Engineer: The target is an HTH asnC-type domain-containing protein from the DPANN group: MEEIDETDEKIIEILKKDSRTAYTDISKKLGLSDVAVKKRIDKLIEKGIIKHFSITLDYAKIGKPLRAFLLLRMKPSYTEDIIEHLAKIDGVLNVLQTVGSYDFLVELVCRDMGELKRIAEEQIGNLEGINEIRTLIGV

The starting minibinder, our first parent sequence, is: RMYLYELNFPPNLTDEEQADFDEVDRLLREGAARPTEEFRRRLRELADKIYEKYKDSDDAFVLRWIELQ

Predicted structure:
Amino acid sequence: MEEIDETDEKIIEILKKDSRTAYTDISKKLGLSDVAVKKRIDKLIEKGIIKHFSITLDYAKIGKPLRAFLLLRMKPSYTEDIIEHLAKIDGVLNVLQTVGSYDFLVELVCRDMGELKRIAEEQIGNLEGINEIRTLIGV
Amino acid sequence: RMYLYELNFPPNLTDEEQADFDEVDRLLREGAARPTEEFRRRLRELADKIYEKYKDSDDAFVLRWIELQ
């Protein structure tokens, strides 16, 4: 790949397993200087290859044990503004634009089926342009 | 590893539908976050029961196991 080399790939692999890995530990594993590791990481961020650092959560431990996916089909006249609105809904983890029978896939977590019903019907279903919502629960 | 269930419910549930909704909800609260094989079997059985109960209704309360790749 022209934008990253084999060394960059190894750094990314280490960070994917533990993004808090100290530069000194990365440099030891890869036979690089700490400065070289820092420069490569800074470059990956500058190029937008590393977008940001975040955390993943065990949502069951914080009161949101139910994982769901909503497939949304929009009326033909509606476009991109819905993504930003969907992303702001409490419990939504990810919004993907799709092709085929549905236009968006929304991944969310919530407390229970009552909250899922409210999110689907009230927060999403009342949006102008929604034609169909297909609700899936993941277990 | 992950099994998907399609869930559909009318905006206003009948008393009978509400009872079935609450039973599904209770089971999910018990085990959906860390599903065991026993939990998955119980959910499948409950889903089959609900499907048979409502499959001929225009007001389709649905809980249905979906095979995805």
């Amino acid at each position: 790949m022209e934008e990253i080399d084999e060394t960059d790939e190894k750094i990314i692999e280490i960070l994917k397993k533990d993004s808090r890995t100290a530069y000194t530990d990365i440099s030891k594993k890869l036979g690089l200087s700490d400065v070289a590791v820092k420069k490569r990481i800074d470059k990956l961020i500058e190029k937008g290859i590393i977008k940001h650092f975040s955390i993943t959560l065990d949502y069951a431990k914080i009161g949101k044990p139910l994982r769901a996916f909503l497939l949304l089909r929009m009326k033909p006249s509606y476009t991109e503004d819905i993504i930003e609105h969907l992303a702001k809904i409490d419990g939504v983890l990810n919004v993907l634009q799709t092709v085929g029978s549905y236009d968006f896939l929304v991944e969310l977590v919530c407390r229970d089926m009552g909250e899922l019903k409210r999110i689907a019907e009230e927060q999403i279903g009342n949006l102008e342009g929604i034609n169909e919502i297909r609700t899936l629960i993941g277990v | 590893r992950m099994y998907l269930y399609e869930l559909n419910f009318p905006p206003n549930l009948t008393d009978e539908e509400q009872a079935d909704f609450d039973e599904v909800d209770r089971l999910l609260r018990e085990g959906a976050a860390r599903p065991t094989e026993e939990f998955r079997r119980r959910l499948r059985e409950l889903a089959d029961k609900i499907y048979e109960k409502y499959k001929d209704s225009d007001d389709a309360f649905v809980l249905r196991w979906i095979e995805l790749q």

Where do they meet?

Analyst: The binder's first strand pairs with the target strand running from Arg134 to Val139. Its helices and loops reach target Met113, Lys117 and the region around Pro65. These structures and all binding effects are computed, with no experimental test behind them.

Engineer: Binder Glu6 forms a salt bridge with target Arg134, while Leu7 packs against target Met113, Thr135 and Ile137. Would Glu6Pro with Leu7Lys be an upgrade?

Analyst: No, a large predicted downgrade, with no reliable pose. Proline probably distorts the pairing strand, and lysine brings charge into a hydrophobic patch.

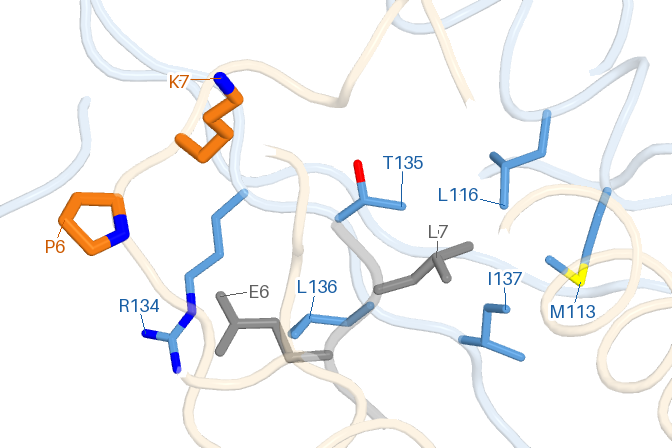
Glu6Pro and Leu7Lys overlaid on the parent's pose near target Met113 and Arg134, with old side chains gray, new ones orange and target residues blue. Here and below, any dashes link polar atoms that lie close in one sampled model; some don't hold up in repeat predictions, and the text doesn't count them.

Engineer: Any penalty from Glu6Gln with Pro35Tyr? Besides its salt bridge, Glu6 touches target Leu136; Pro35 grazes target Val139.

Analyst: Yes, a heavy predicted penalty, and the placement becomes uncertain. Glutamine lacks the bridging charge, and replacing proline may loosen the loop.

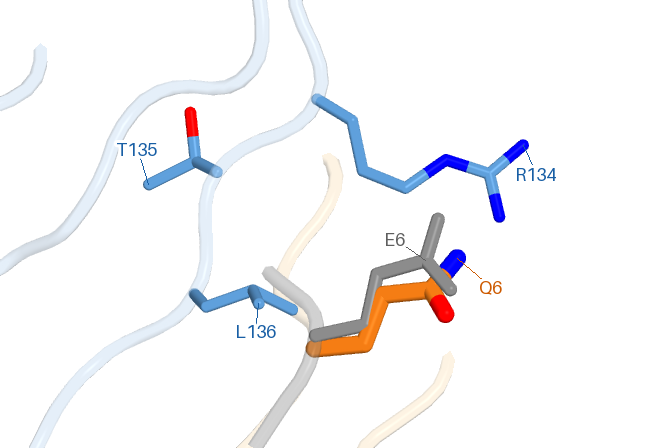
Glu6Gln beside target Arg134 and Leu136.

Engineer: Take Glu6Gln with Tyr5Met and Arg34Met. Tyr5 packs on target Val139, and Arg34 forms a salt bridge with target Asp58. The consequence?

Analyst: Decline, the model says. Met5 keeps its backbone bond to target Ile137, but both salt bridges go, as does one between binder Arg29 and target Asp112, plausibly explaining the loss. The pose survives, so Glu6Gln need not abolish docking.

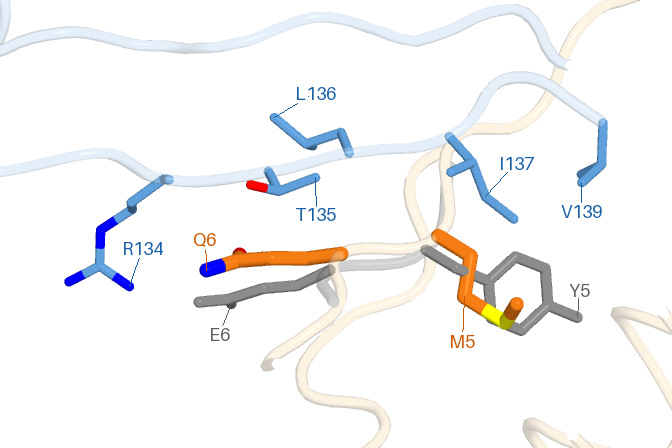
Tyr5Met and Glu6Gln along target Arg134 to Val139.

Engineer: Arg29 has that bridge to target Asp112, and Phe39 rests on target Val139. True or false: Arg29Leu with Phe39Tyr weakens binding.

Analyst: True, as predicted. Leu29 touches Asp112 without pairing charges, Tyr39 hardly reaches Val139, and binder Arg34 loses its bridge too. Any of these could contribute.

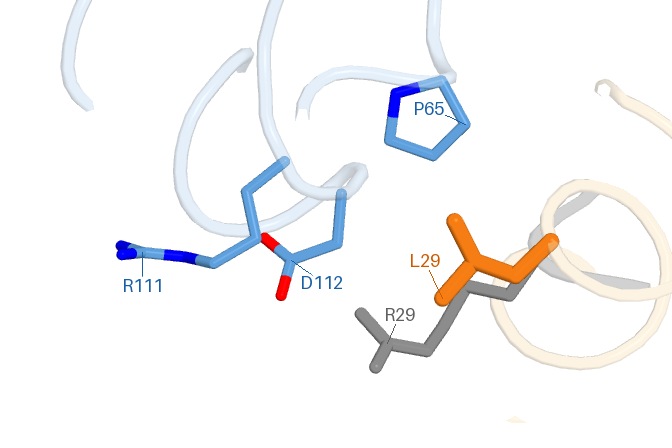
Arg29Leu near target Arg111 and Asp112.

Engineer: Leu4 contacts target Phe69, and Ala33 contacts target Pro65. Should Leu4Met with Ala33Met bind worse than the parent sequence?

Analyst: Yes, far worse in the prediction, with no dependable pose. Both remain hydrophobic, so shape may matter, but the contacts don't settle it.

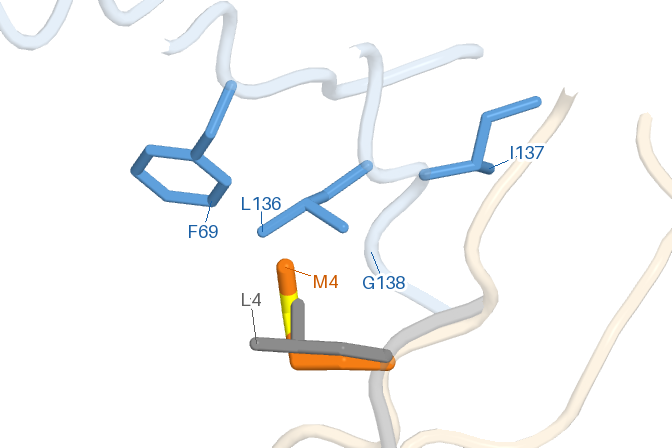
Leu4Met beside target Phe69.

Engineer: Suppose we swap in Tyr3Phe and Ile66Leu. Tyr3 bonds backbone to backbone with target Val139, and binder Ile66 brushes target Arg134 and Leu136. An upgrade?

Analyst: More of a wash, computationally. Phe3 keeps the bond, which needs no particular side chain, and binder Leu66 settles against Leu136 without evident benefit. We keep the parent sequence.

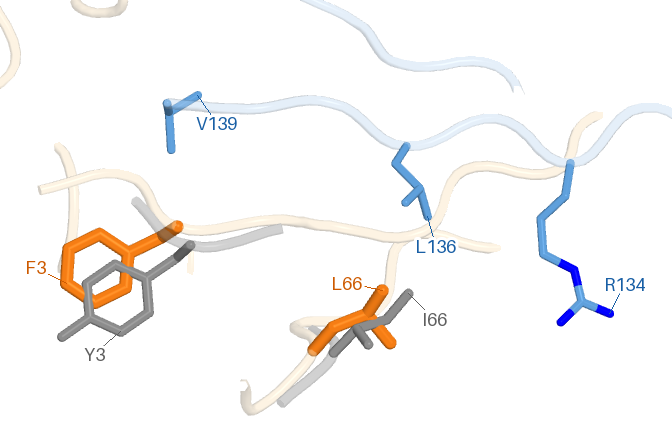
Tyr3Phe and Ile66Leu with target Arg134, Leu136 and Val139.

Engineer: Is there a cost to Phe9Glu, Pro11Ser and Phe21Lys? Phe9 lies against target Lys117 and Glu121, Pro11's backbone bonds to Lys117, and Phe21 covers target Met113.

Analyst: Yes, a large predicted cost, leaving no convincing complex. Replacing two aromatic rings with charges probably strips nonpolar cover from the target helix.

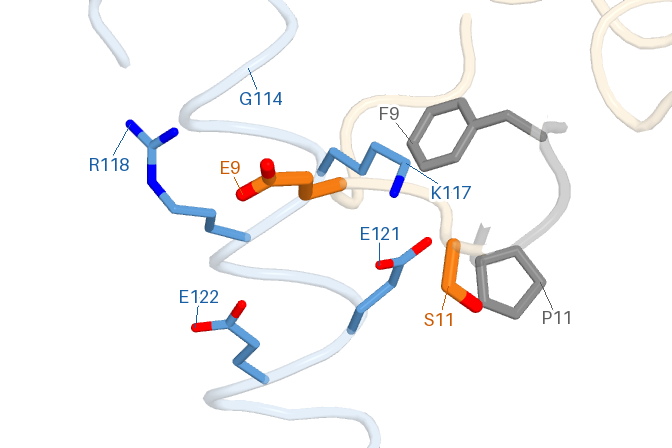
Phe9Glu and Pro11Ser overlaid on the parent's pose near target Lys117 and Glu121.

Engineer: A verdict on Leu4Lys, Phe21Trp and Ile66Ser? The originals touch target Phe69, Met113 and, lightly, Leu136, respectively.

Analyst: Decline, predicted to be steep, with docking unresolved. Lysine and serine give up hydrophobic surface, while tryptophan may crowd Met113.

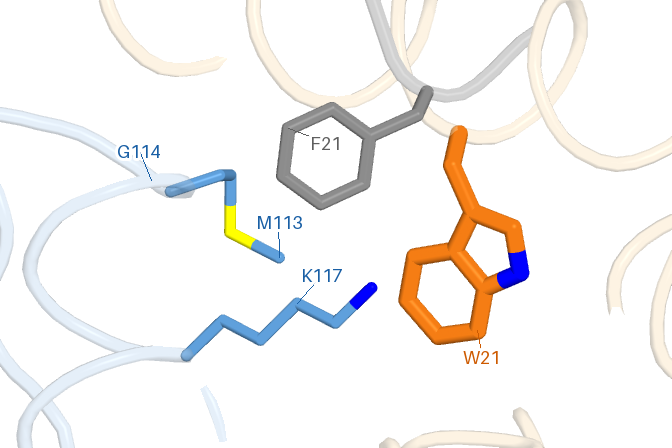
Phe21Trp near target Met113 and Lys117.

Engineer: Glu6 and Arg29 pair with target Arg134 and Asp112. True or false: Glu6Tyr with Arg29His makes a weaker binder.

Analyst: True, much weaker by prediction, and no pose is trustworthy. Neither tyrosine nor mostly neutral histidine is likely to replace a salt bridge.

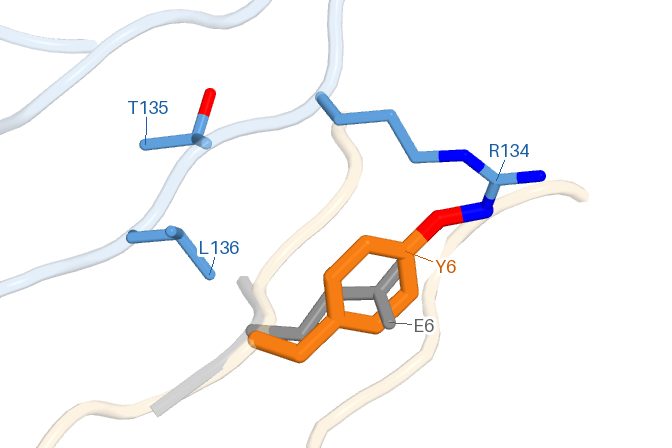
Glu6Tyr beside target Arg134.

Engineer: Should Tyr3Asp, Asp25Asn and Leu43Phe together bind worse? Tyr3 and Leu43 contact target Val139. Asp25 bonds to target Met113's backbone, close to target Asp112.

Analyst: No, this variant should bind better, and it becomes the parent sequence. Asp3 and Phe43 still contact Val139, though binder Arg34 loses its bridge. Asn25 keeps the hydrogen bond without placing one negative charge beside another. That relief is a plausible reason, but no mutation is isolated.

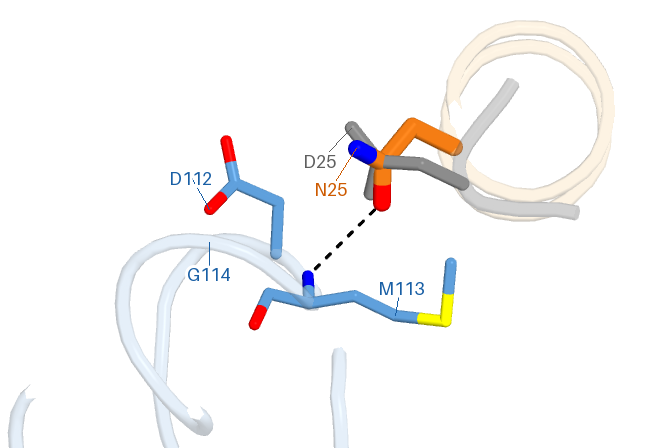
Asp25Asn beside target Asp112 and Met113.

Engineer: Now Phe9 packs on target Leu116 and Lys117, Leu28 on target Leu66, and Phe43 on target Val139. Would Phe9Leu, Leu28Trp and Phe43Tyr be an upgrade?

Analyst: No, a severe modeled downgrade without a settled pose. Leucine may underfill its space, tryptophan may overfill its own, and tyrosine may bury a hydroxyl.

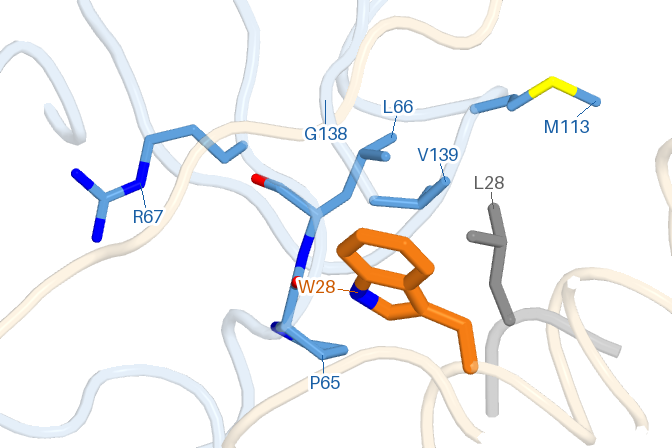
Leu28Trp overlaid on the parent's pose near target Leu66 and Met113.

Engineer: Any penalty from Met2Glu, Glu6Met and Phe9Tyr? Met2 contacts target Phe69 and Gly138, Glu6 target Arg134, and Phe9 target Leu116 and Lys117.

Analyst: Yes, a large one is predicted, and the binder finds no reliable position. Putting charge at a nonpolar contact while removing it from a salt bridge probably hurts twice.

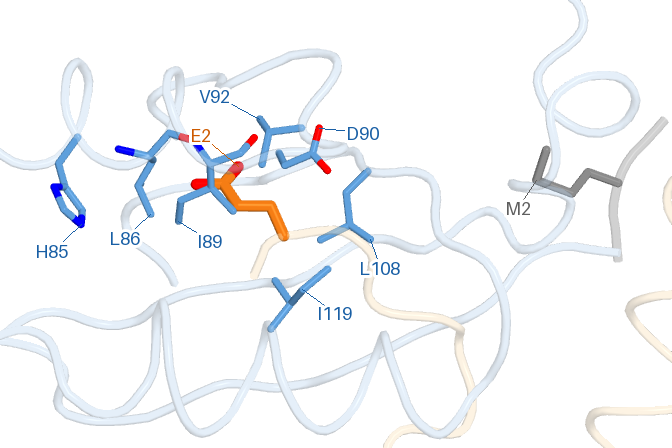
Met2Glu overlaid on the parent's pose, with target His85, Leu86 and Ile89 among the residues drawn.

Engineer: Sum up Met2Ile, Leu7Gln and Phe61Lys. Met2 touches target Phe69, while Leu7 and binder Phe61 both meet target Met113.

Analyst: Decline, a sharp one in the model, with no credible docking. Two of Met113's hydrophobic partners turn polar, the likeliest explanation.

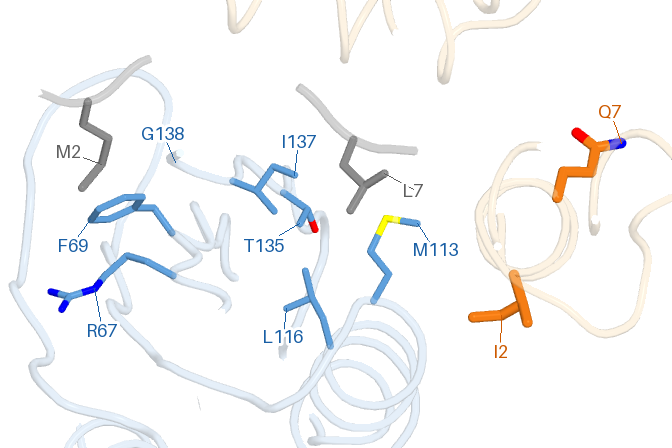
Met2Ile and Leu7Gln overlaid on the parent's pose near target Phe69 and Met113.

Engineer: Arg40 skims target Val139, and Phe43 packs against it. True or false: Arg40His with Phe43Leu weakens binding.

Analyst: False; predicted binding barely shifts, and the parent sequence stays. Both new residues only graze Val139, while binder Met2 gains contact there. This suggests Phe43 was not essential to the earlier gain.

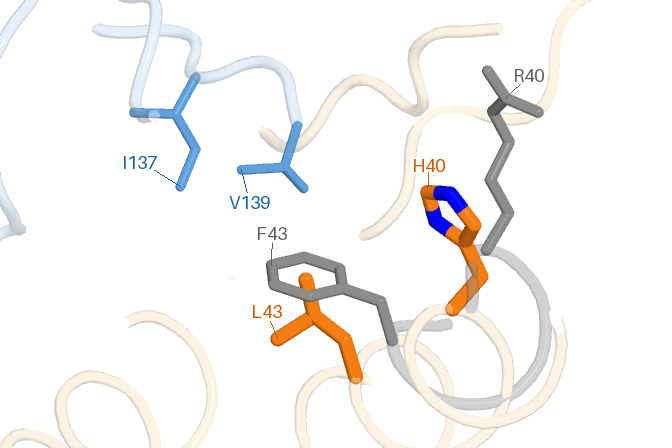
Arg40His and Phe43Leu near target Ile137 and Val139.

Engineer: Asn25 bonds to target Met113's backbone, and binder Ile66 rests on target Leu136. Should Asn25Tyr with Ile66Tyr bind worse?

Analyst: Yes, it is expected to be far worse. Tyr25 hydrogen-bonds to target Asp112 and Tyr66 to target Arg134, but the Met113 bond disappears, and binder Leu7, Phe9 and Leu28 lose some of their original packing. The bulky rings may disturb the fit more than their new bonds repay.

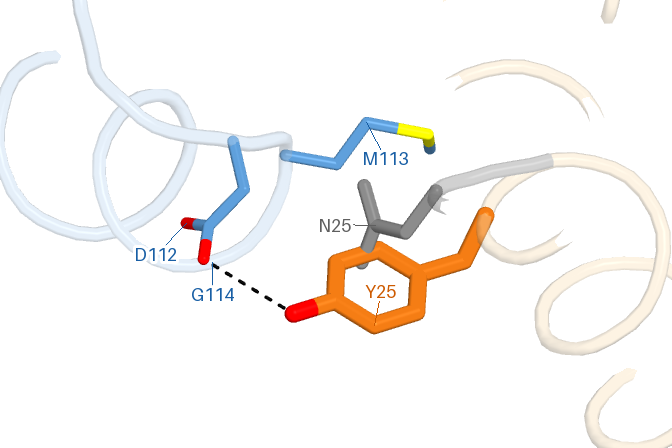
Asn25Tyr beside target Asp112 and Met113.

Engineer: Suppose we try Leu7Val with Leu13Phe. Leu7 packs on target Met113 and Thr135; Leu13 has no lasting target contact. An upgrade?

Analyst: Yes, a predicted upgrade, and our new parent sequence. Val7 keeps those contacts and adds target Ile137, while Phe13 reaches target Lys117. Valine suits strands, and a ring can lie along lysine's hydrocarbon stem, so either could help.

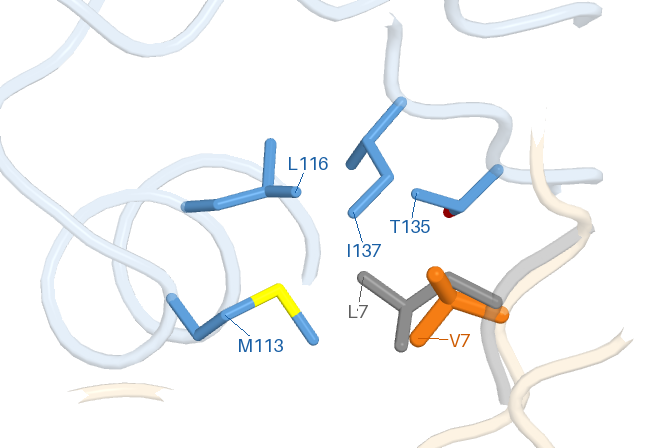
Leu7Val among target Met113, Thr135 and Ile137.

Engineer: Any penalty from Asp3Asn, Tyr5Asn and Val7Asn? The originals make backbone bonds to target Val139, Ile137 and Thr135, and Tyr5 and Val7 also pack on Ile137.

Analyst: Yes, a major predicted penalty, with no firm pose. Asparagine is polar and a poor strand former, so pairing and packing probably both suffer.

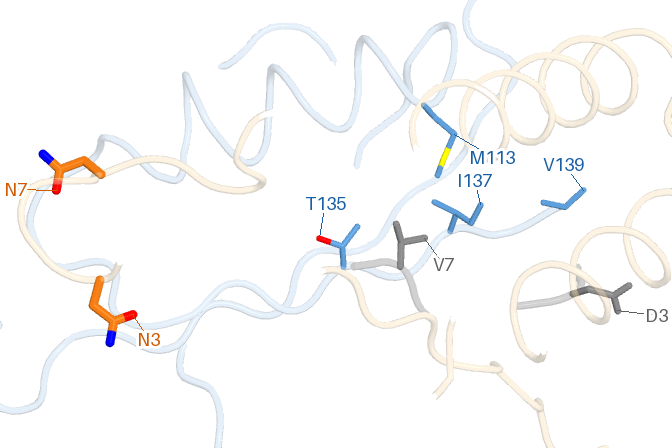
Asp3Asn and Val7Asn overlaid on the parent's pose along target Thr135 to Val139.

Engineer: Which design comes out best?

Analyst: The one carrying Tyr3Asp, Leu7Val, Leu13Phe, Asp25Asn and Leu43Phe, with a confidently modeled interface and far better predicted binding than the start: RMDLYEVNFPPNFTDEEQADFDEVNRLLREGAARPTEEFRRRFRELADKIYEKYKDSDDAFVLRWIELQ

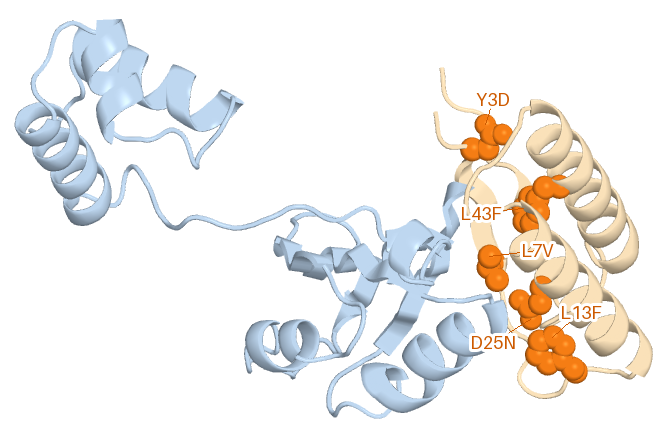
The final complex, with the target pale blue, the binder pale orange and the changed side chains as orange spheres.

Engineer: What does this target want from a binder?

Analyst: The predictions favor a strand whose positions 3, 5 and 7 pair with the backbone of target Val139, Ile137 and Thr135. Position 3 tolerates varied side chains, while the best design has tyrosine at 5 and compact, hydrophobic valine at 7. Binder Met2 and Leu4 cover target Phe69, and Glu6 balances target Arg134.

They also favor nonpolar cover for target Met113 from binder positions 7, 9, 21, 28 and 61, aromatic rings at 9 and 13 against target Lys117, and hydrophobic residues at 39 and 43 over target Val139. Position 25 appears to suit a small, neutral hydrogen-bonding residue beside target Asp112. They argue against proline in the pairing strand, polar groups at hydrophobic contacts, losing Glu6's charge, and larger rings at 21, 25 or 28, though each of these lessons comes from mutations made in combination.